Design review of a nanobody against an archaeal ATP-cone protein

The site on this archaeal ATP-cone domain-containing protein posed a problem of mixed chemistry. Its largely helical surface placed acidic and basic side chains beside small hydrophobic patches and a loop with exposed backbone. A binder had to cover the nonpolar parts without stranding the polar groups around them.

Target sequence: MATNVVKKSGEKEPFEHKKIVDSILTTGAPPDVAAQIADEVEEAVEEEVSTEQIRNMVLQKLGNIKQEWVDSWKEYEKTKGEE

Starting nanobody (VHH): QVQLQESGGGLVQAGGSLRLSCAASGSIFDILRMGWYRQAPGKQRELVAAITNIGATNYANSVKGRFTISRDNAANTVYLQMNSLKPEDTAVYYCNVFVAISERVYGNYWGQGTQVTVSS

Backbone model:
């Protein structure tokens, strides 16, 4: 059963593990951390989830390990606008 | 399987420059991140610089403003330009490449390491 992600625009797209990994990697977090968090998020989400819900789950998991990565994520968001 | 070819290390006087290169080849679907880590004697391996497939860069605070990472996607090659080198930069530098094999399957590859020695 495929999970759909609802973007802020209202557009729906399939859940993509790699996109979560890509986003986490921008923080400087190690690849094994990125892959593990993406696995945990995928396991935790239901059939439909918003990008904001995914973002919050990812940031919580990153913050449990190293706050610096959460700060980097938020700084990246500012430079790319409202992603 | 992925092969990494590193080059560019050596001995240099403080204040000098070196450029490291690392070329990835083999069965590569997508290279998510490329970069360098370094390890000095008695220290843990640390991230020096990394660049993602979308161009996001990360630098250790100790190298910001002196080191520049760039990537040539056509050649699957990453470069680290190291300027204003200091004795504290002395370490073995390891290329690191993180690739996607499939949607959920990844490979994390390390180079053999290149010695960089900065003397006064």
């Amino acid at each position: 059963m495929a999970t759909n992600v609802v973007k802020k625009s209202g557009e729906k797209e399939p859940f993509e593990h790699k996109k979560i990994v890509d986003s986490i990697l921008t923080t400087g977090a190690p690849p094994d951390v990125a892959a593990q968090i993406a696995d945990e998020v995928e396991e935790a989400v239901e059939e439909e989830v918003s990008t904001e819900q995914i973002r919050n789950m990812v940031l919580q998991k990153l913050g449990n390990i190293k706050q610096e990565w959460v700060d980097s994520w938020k700084e990246y968001e500012k430079t790319k606008g409202e992603e | 399987q992925v092969q990494l070819q590193e080059s560019g290390g050596g001995l240099v006087q403080a204040g000098g420059s070196l450029r490291l290169s690392c070329a990835a080849s083999g069965s590569i679907f997508d290279i998510l991140r490329m970069g360098w880590y370094r390890q000095a004697p008695g220290k843990q391996r640390e991230l020096v610089a990394a660049i993602t497939n979308i161009g996001a860069t990360n630098y250790a605070n100790s190298v910001k403003g002196r080191f520049t990472i760039s990537r040539d996607n056509a050649a699957n090659t990453v470069y680290l330009q190291m300027n204003s080198l200091k004795p504290e930069d002395t370490a073995v530098y390891y290329c690191n490449v993180f690739v996607a094999i499939s949607e959920r399957v990844y490979g994390n590859y390390w180079g053999q390491g290149t010695q960089v020695t900065v003397s006064s």

All structures and binding outcomes here were computational estimates, and none was measured. Residues are numbered sequentially along each chain, not by an antibody scheme. Every change was made in the binder and compared with the parent, meaning the best design up to that point.

1. R33V, in CDR1, was predicted to disfavor binding strongly. Arg33 had rested against the target's Leu25 and hydrogen-bonded to the backbone of its Ala29, and the variant could not be placed reliably on the target. Valine is short and has no side-chain donor, so it probably could not reach or satisfy the loop.

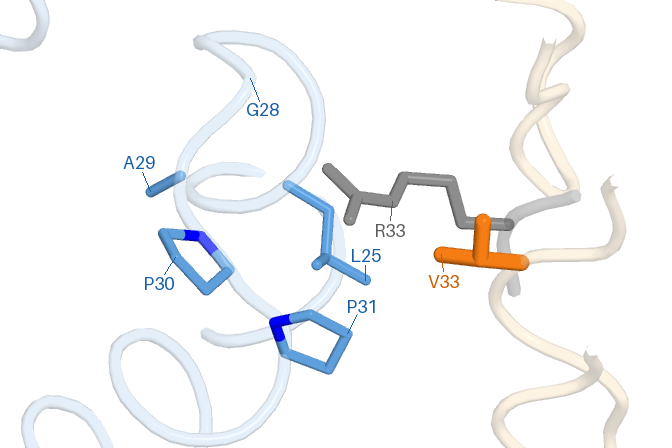
R33V beside target Leu25 and Ala29, with the old side chain gray, the new one orange and target residues blue, as in all close-ups. In every panel, a dashed line is a polar contact in that particular model; the text goes by what most predictions agree on, which may be fewer bonds.

2. The predicted effect of L32F, also in CDR1, was severely detrimental. Leu32 had lain against the target's Lys18 and Leu25, whereas phenylalanine gave no dependable complex. Both side chains are hydrophobic, which suggested that the larger, rigid ring was a poor fit in shape.

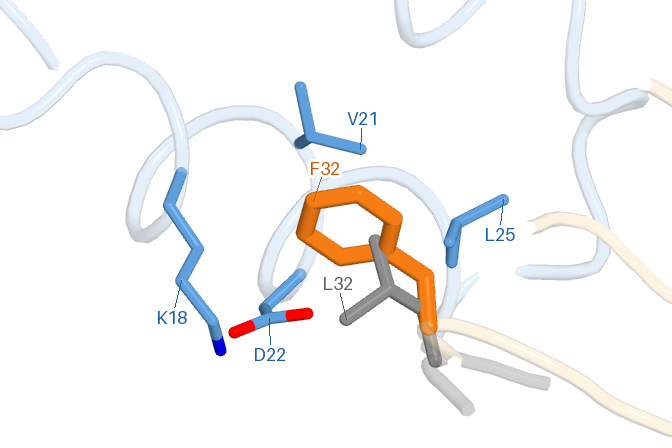
L32F with target Lys18 and Leu25.

3. E103S, in CDR3, was classed as affinity-neutral in the prediction. Glu103 had only grazed the target's Glu16, His17 and Lys18, and serine grazed Lys18 alone. Elsewhere, binder Ile54 met target Tyr76, while binder Asp30 sat near the like charge of target Asp22. Position 103 appeared peripheral, and the starting design remained the parent.

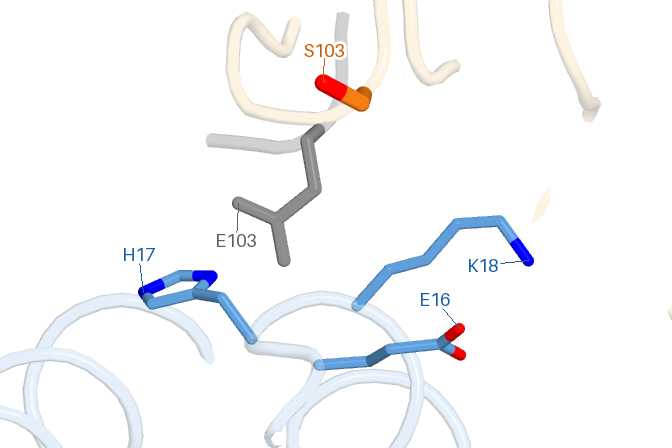
E103S with target Glu16, His17 and Lys18.

4. The CDR3 change R104H did essentially nothing to predicted binding. Arg104 had leaned on the target's His17 and formed a salt bridge with its Glu42. Histidine touched both and hydrogen-bonded to Glu42, although binder Asp30 lost its packing against target Lys18. A hydrogen bond could apparently stand in for the ion pair, but the parent kept arginine.

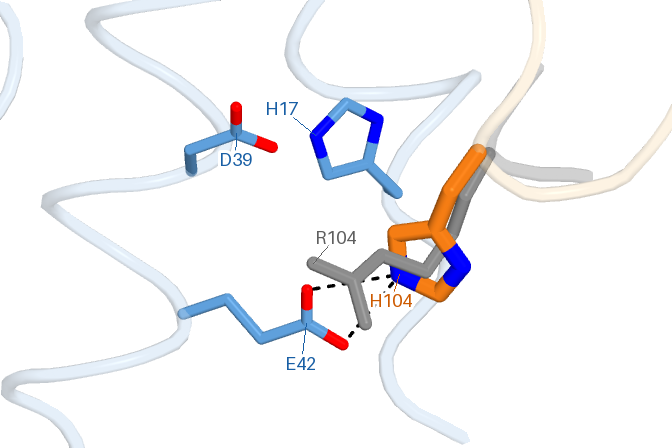
R104H with target His17 and Glu42.

5. With R104D, the target was expected to be held far more weakly. The model found no trustworthy arrangement to replace the one in which arginine met target His17 and Glu42. Aspartate would bring a short, negative side chain toward Glu42 and nearby Asp39, making repulsion a likely contributor.

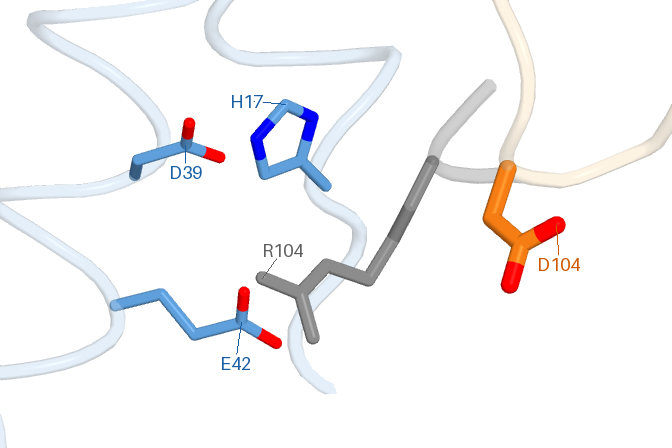
R104D laid onto the earlier design's pose, with target His17, Asp39 and Glu42.

6. R104T strongly disfavored binding in the model, and its placement was likewise uncertain. Threonine is uncharged, so repulsion could not explain every loss at this position. Taken together, the variants suggested a need for enough reach to cover target His17 and donate a hydrogen bond to Glu42.

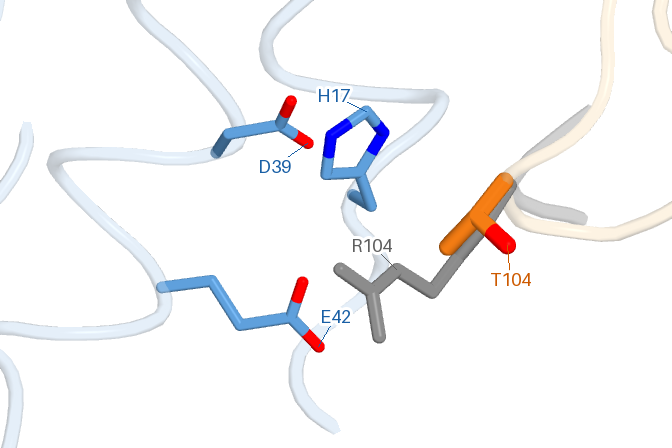
R104T with target His17, Asp39 and Glu42.

7. The computed effect of L32F together with N108R, in CDR3, was very detrimental. Leu32 had contacted target Lys18 and Leu25, and Asn108 had just brushed target Pro31. No reliable complex emerged. Because L32F alone had done similar damage, this showed only that Arg108 did not rescue it.

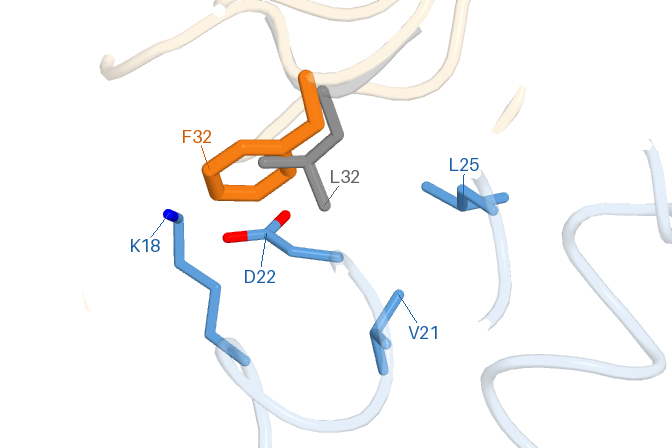
L32F laid onto the earlier design's pose, with target Lys18 and Leu25.

8. Y106R, in CDR3, was predicted to be strongly affinity-reducing. Tyr106 had hydrogen-bonded to the target's His17 while covering both His17 and Val21, and arginine left the binding mode unresolved. A flexible, charged chain was probably a poor substitute for a ring that combined nonpolar surface with a well-placed polar group.

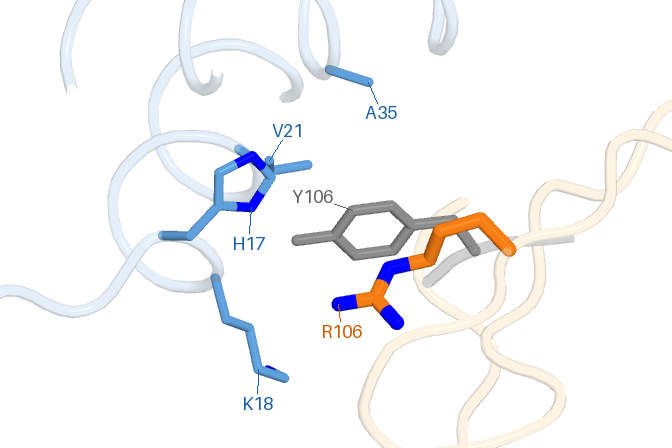
Y106R with target His17 and Val21.

9. R33E reduced predicted binding sharply, with no credible pose to inspect. Arginine's contacts had been with target Leu25 and the Ala29 backbone. Glutamate cannot donate hydrogen bonds to backbone carbonyls, and neither can valine's side chain, so the two results pointed to a need for a long donor.

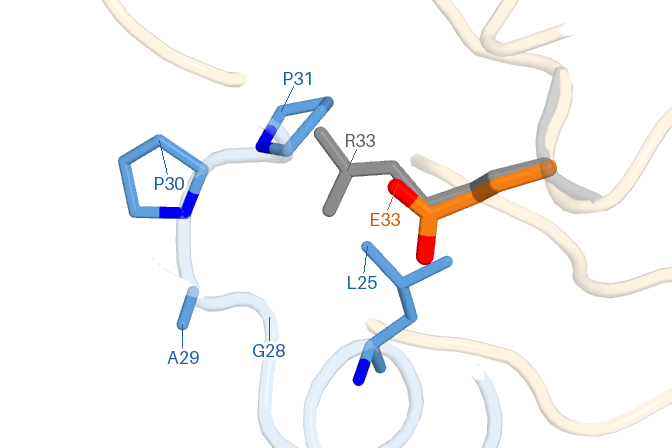
R33E laid onto the earlier design's pose, with target Leu25 and Ala29.

10. With I54L, in CDR2, the target was expected to be held more tightly. Ile54 had made only glancing contact with target Thr26 and Tyr76, whereas leucine settled against target Asp22. Moving the branch one carbon outward may have let the same hydrophobic bulk fit the helix better. This design became the parent.

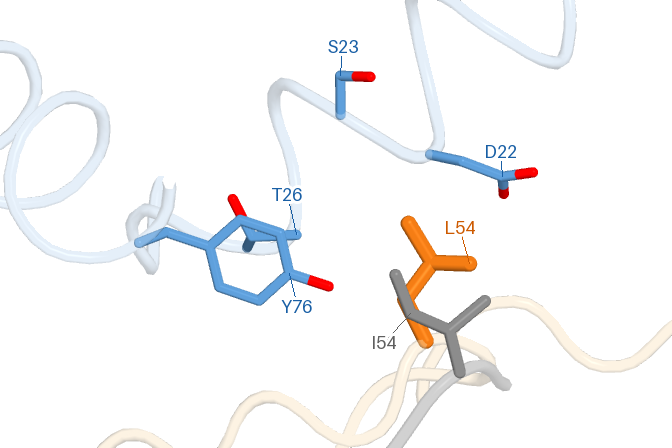
I54L with target Asp22, Thr26 and Tyr76.

11. Y106K was predicted to disfavor binding heavily. The lysine variant had no convincing pose in which to reproduce tyrosine's contacts with target His17 and Val21. As with arginine, a long cation seemed unsuited to this partly hydrophobic patch, and Tyr106 stayed.

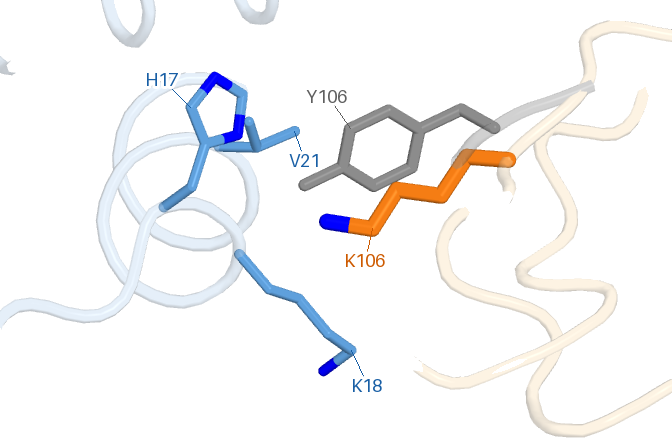
Y106K laid onto the earlier design's pose, with target His17 and Val21.

12. The modelled effect of A100H, in CDR3, was favorable. Ala100 had made no consistent contact, but histidine reached the target's Lys18. Its ring probably added useful surface against the lysine where a methyl group had fallen short. His100 joined Leu54 in the new parent.

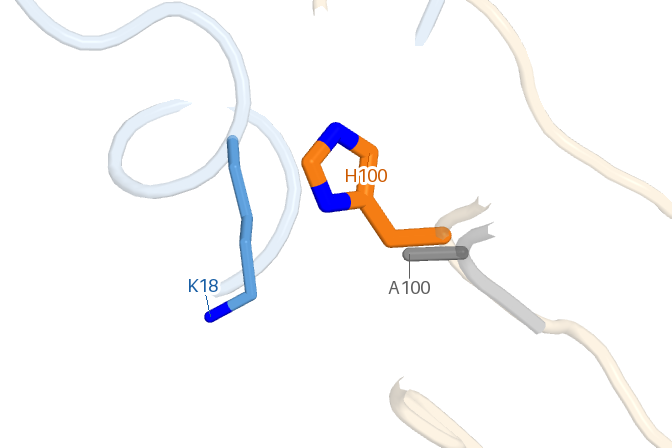
A100H with target Lys18.

13. N58T, in CDR2, was computed to be affinity-neutral. Asn58 had hydrogen-bonded to the backbone of target Thr26 and Gly28 and rested on Gly28. Threonine kept only the packing, so those bonds seemed to add little net benefit, perhaps because water could replace them. The parent kept asparagine.

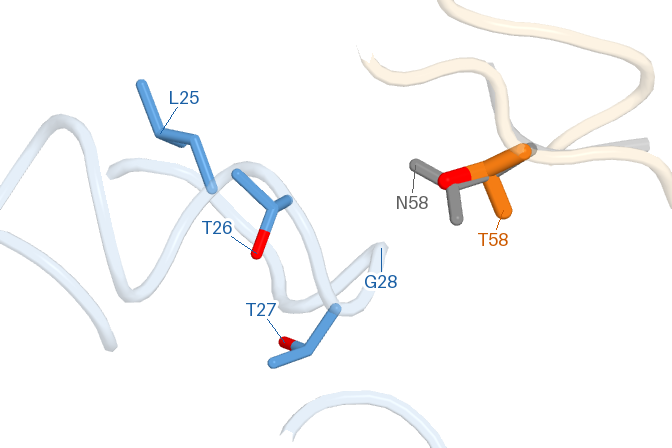
N58T with target Thr26 and Gly28.

14. Combining L32H with L54T greatly reduced predicted binding, and the complex could not be modelled with confidence. In the parent, Leu32 met target Lys18 and Leu25, while Leu54 lay against target Asp22 and made a backbone hydrogen bond to Tyr76. Both changes traded leucine for something more polar, and their shares of the loss could not be separated.

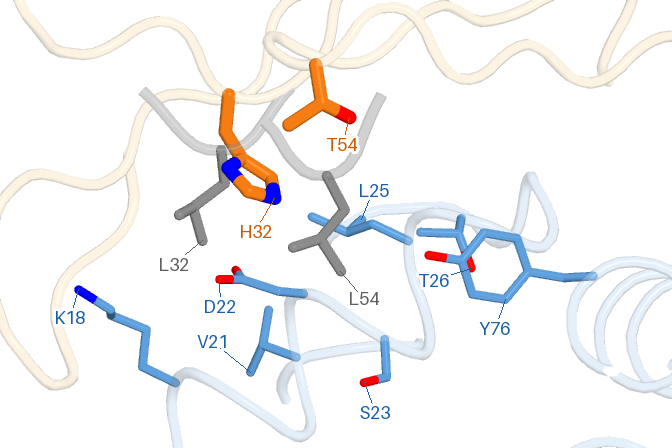
L32H and L54T with target Lys18, Asp22, Leu25 and Tyr76.

15. With R33Y and the CDR3 change F98Y, the target was expected to be held more weakly. Tyr33 kept the contacts that arginine made in this parent with target Leu25 and Pro31. Tyr98 kept Pro31 but exchanged Leu25 for Val21. Binder Leu32, Ala56 and His100 lost their contacts with target Leu25, Tyr76 and Lys18, respectively. The two tyrosines may have shifted the binder, though neither was tested alone.

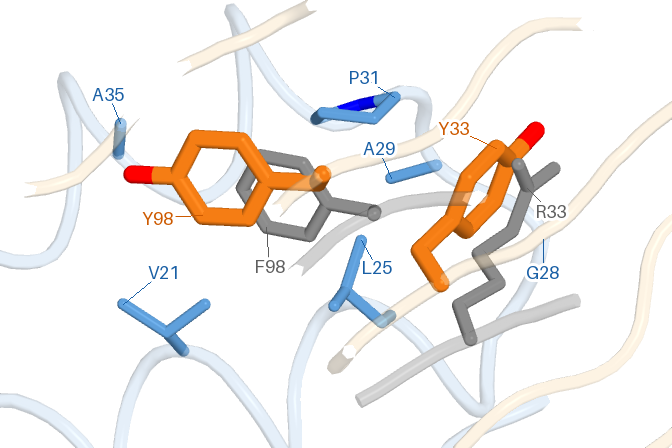
R33Y and F98Y with target Val21, Leu25 and Pro31.

16. D30E, in CDR1, together with F98V favored binding in the prediction. Glu30 preserved the salt bridge to target Lys18, and Val98 kept target Pro31 while giving up Leu25. Binder Arg33 traded its packing against Leu25 and Pro31 for a hydrogen bond to the Leu25 backbone. Binder Tyr106 gained target Ala35 and Asn108 gained Pro31, although Leu32 lost Lys18. A longer acid and a smaller hydrophobe may have let the loops reseat, but neither could be credited alone. Both passed into the parent.

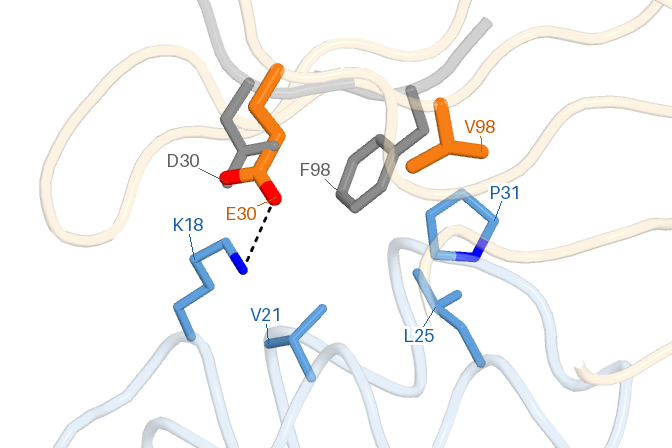
D30E and F98V with target Lys18, Leu25 and Pro31.

17. The predicted effect of E30A was strongly detrimental. Alanine removed the carboxylate that had paired with target Lys18, and no well-defined complex remained. Since both aspartate and glutamate had formed that salt bridge, it was probably an anchor.

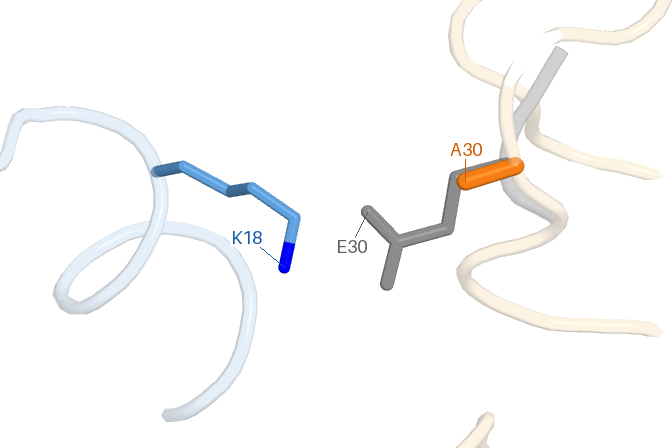
E30A laid onto the earlier design's pose, with target Lys18.

18. L32R paired with N53Y, in CDR2, was classed by the model as strongly affinity-reducing. Leu32 had rested on target Leu25, and Asn53 had only skimmed target Lys18 and Asp22. The variant's pose was unreliable. Positive charge near Lys18, crowding by the new ring, or both could have been responsible.

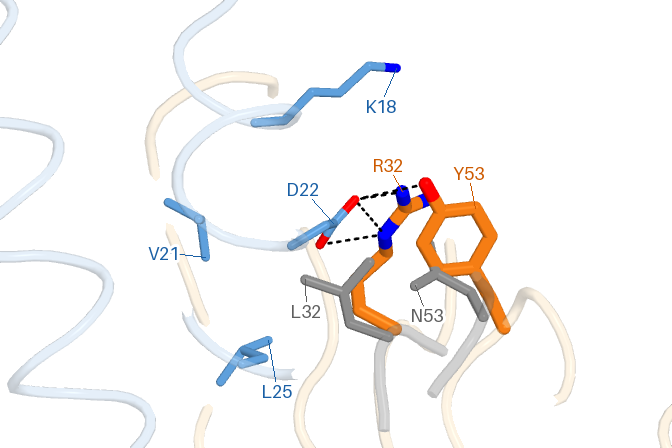
L32R and N53Y with target Lys18, Asp22 and Leu25.

19. L54I with V98F, both returns to starting residues, reduced predicted binding. Ile54 touched target Tyr76 but lacked leucine's Asp22 contact and the backbone hydrogen bond. Phe98 added target Leu25 to its Pro31 contact. Binder Arg33 again lay against Leu25 and Pro31, and Asn58 against Gly28, but Arg33 lost its bond to the Leu25 backbone and Tyr106 lost target Ala35. The result agreed with the earlier preference for Leu54 without isolating position 98, and the parent stood.

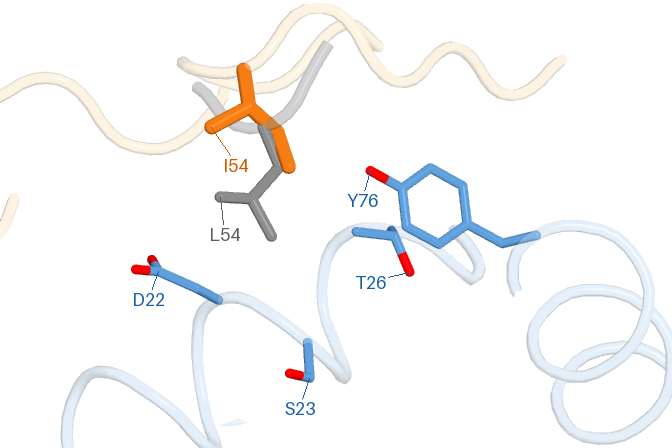
L54I with target Asp22 and Tyr76.

The best design overall was design 16, which carried D30E, I54L, F98V and A100H. It was predicted to bind far better than the start, with a confidently modelled interface.

Final sequence: QVQLQESGGGLVQAGGSLRLSCAASGSIFEILRMGWYRQAPGKQRELVAAITNLGATNYANSVKGRFTISRDNAANTVYLQMNSLKPEDTAVYYCNVVVHISERVYGNYWGQGTQVTVSS

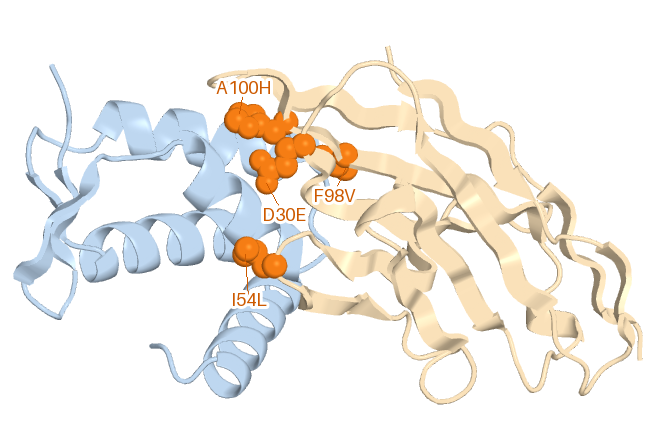
The whole final complex, with the target pale blue, the binder pale orange and side chains that differ from the start as orange spheres.

The predictions favored a binder built on a few specific contacts. Position 30 needed an acid facing target Lys18, and position 32 did best with leucine against target Leu25. Arginine was preferred at 33, where it finally bonded to the backbone of target Leu25 and Ala29. Position 104 needed a donor that could reach target Glu42, either arginine or histidine, and position 106 favored tyrosine over target His17, Val21 and Ala35.

Around these, the predictions favored leucine at 54 against target Asp22 and histidine at 100 against target Lys18. Valine at 98, on target Pro31, was supported only alongside Glu30. Positions 58 and 103 each tolerated a small hydroxyl side chain. The changes to avoid, according to the models, were removing the acid at 30, phenylalanine at 32, valine or glutamate at 33, short side chains at 104 and flexible cations at 106.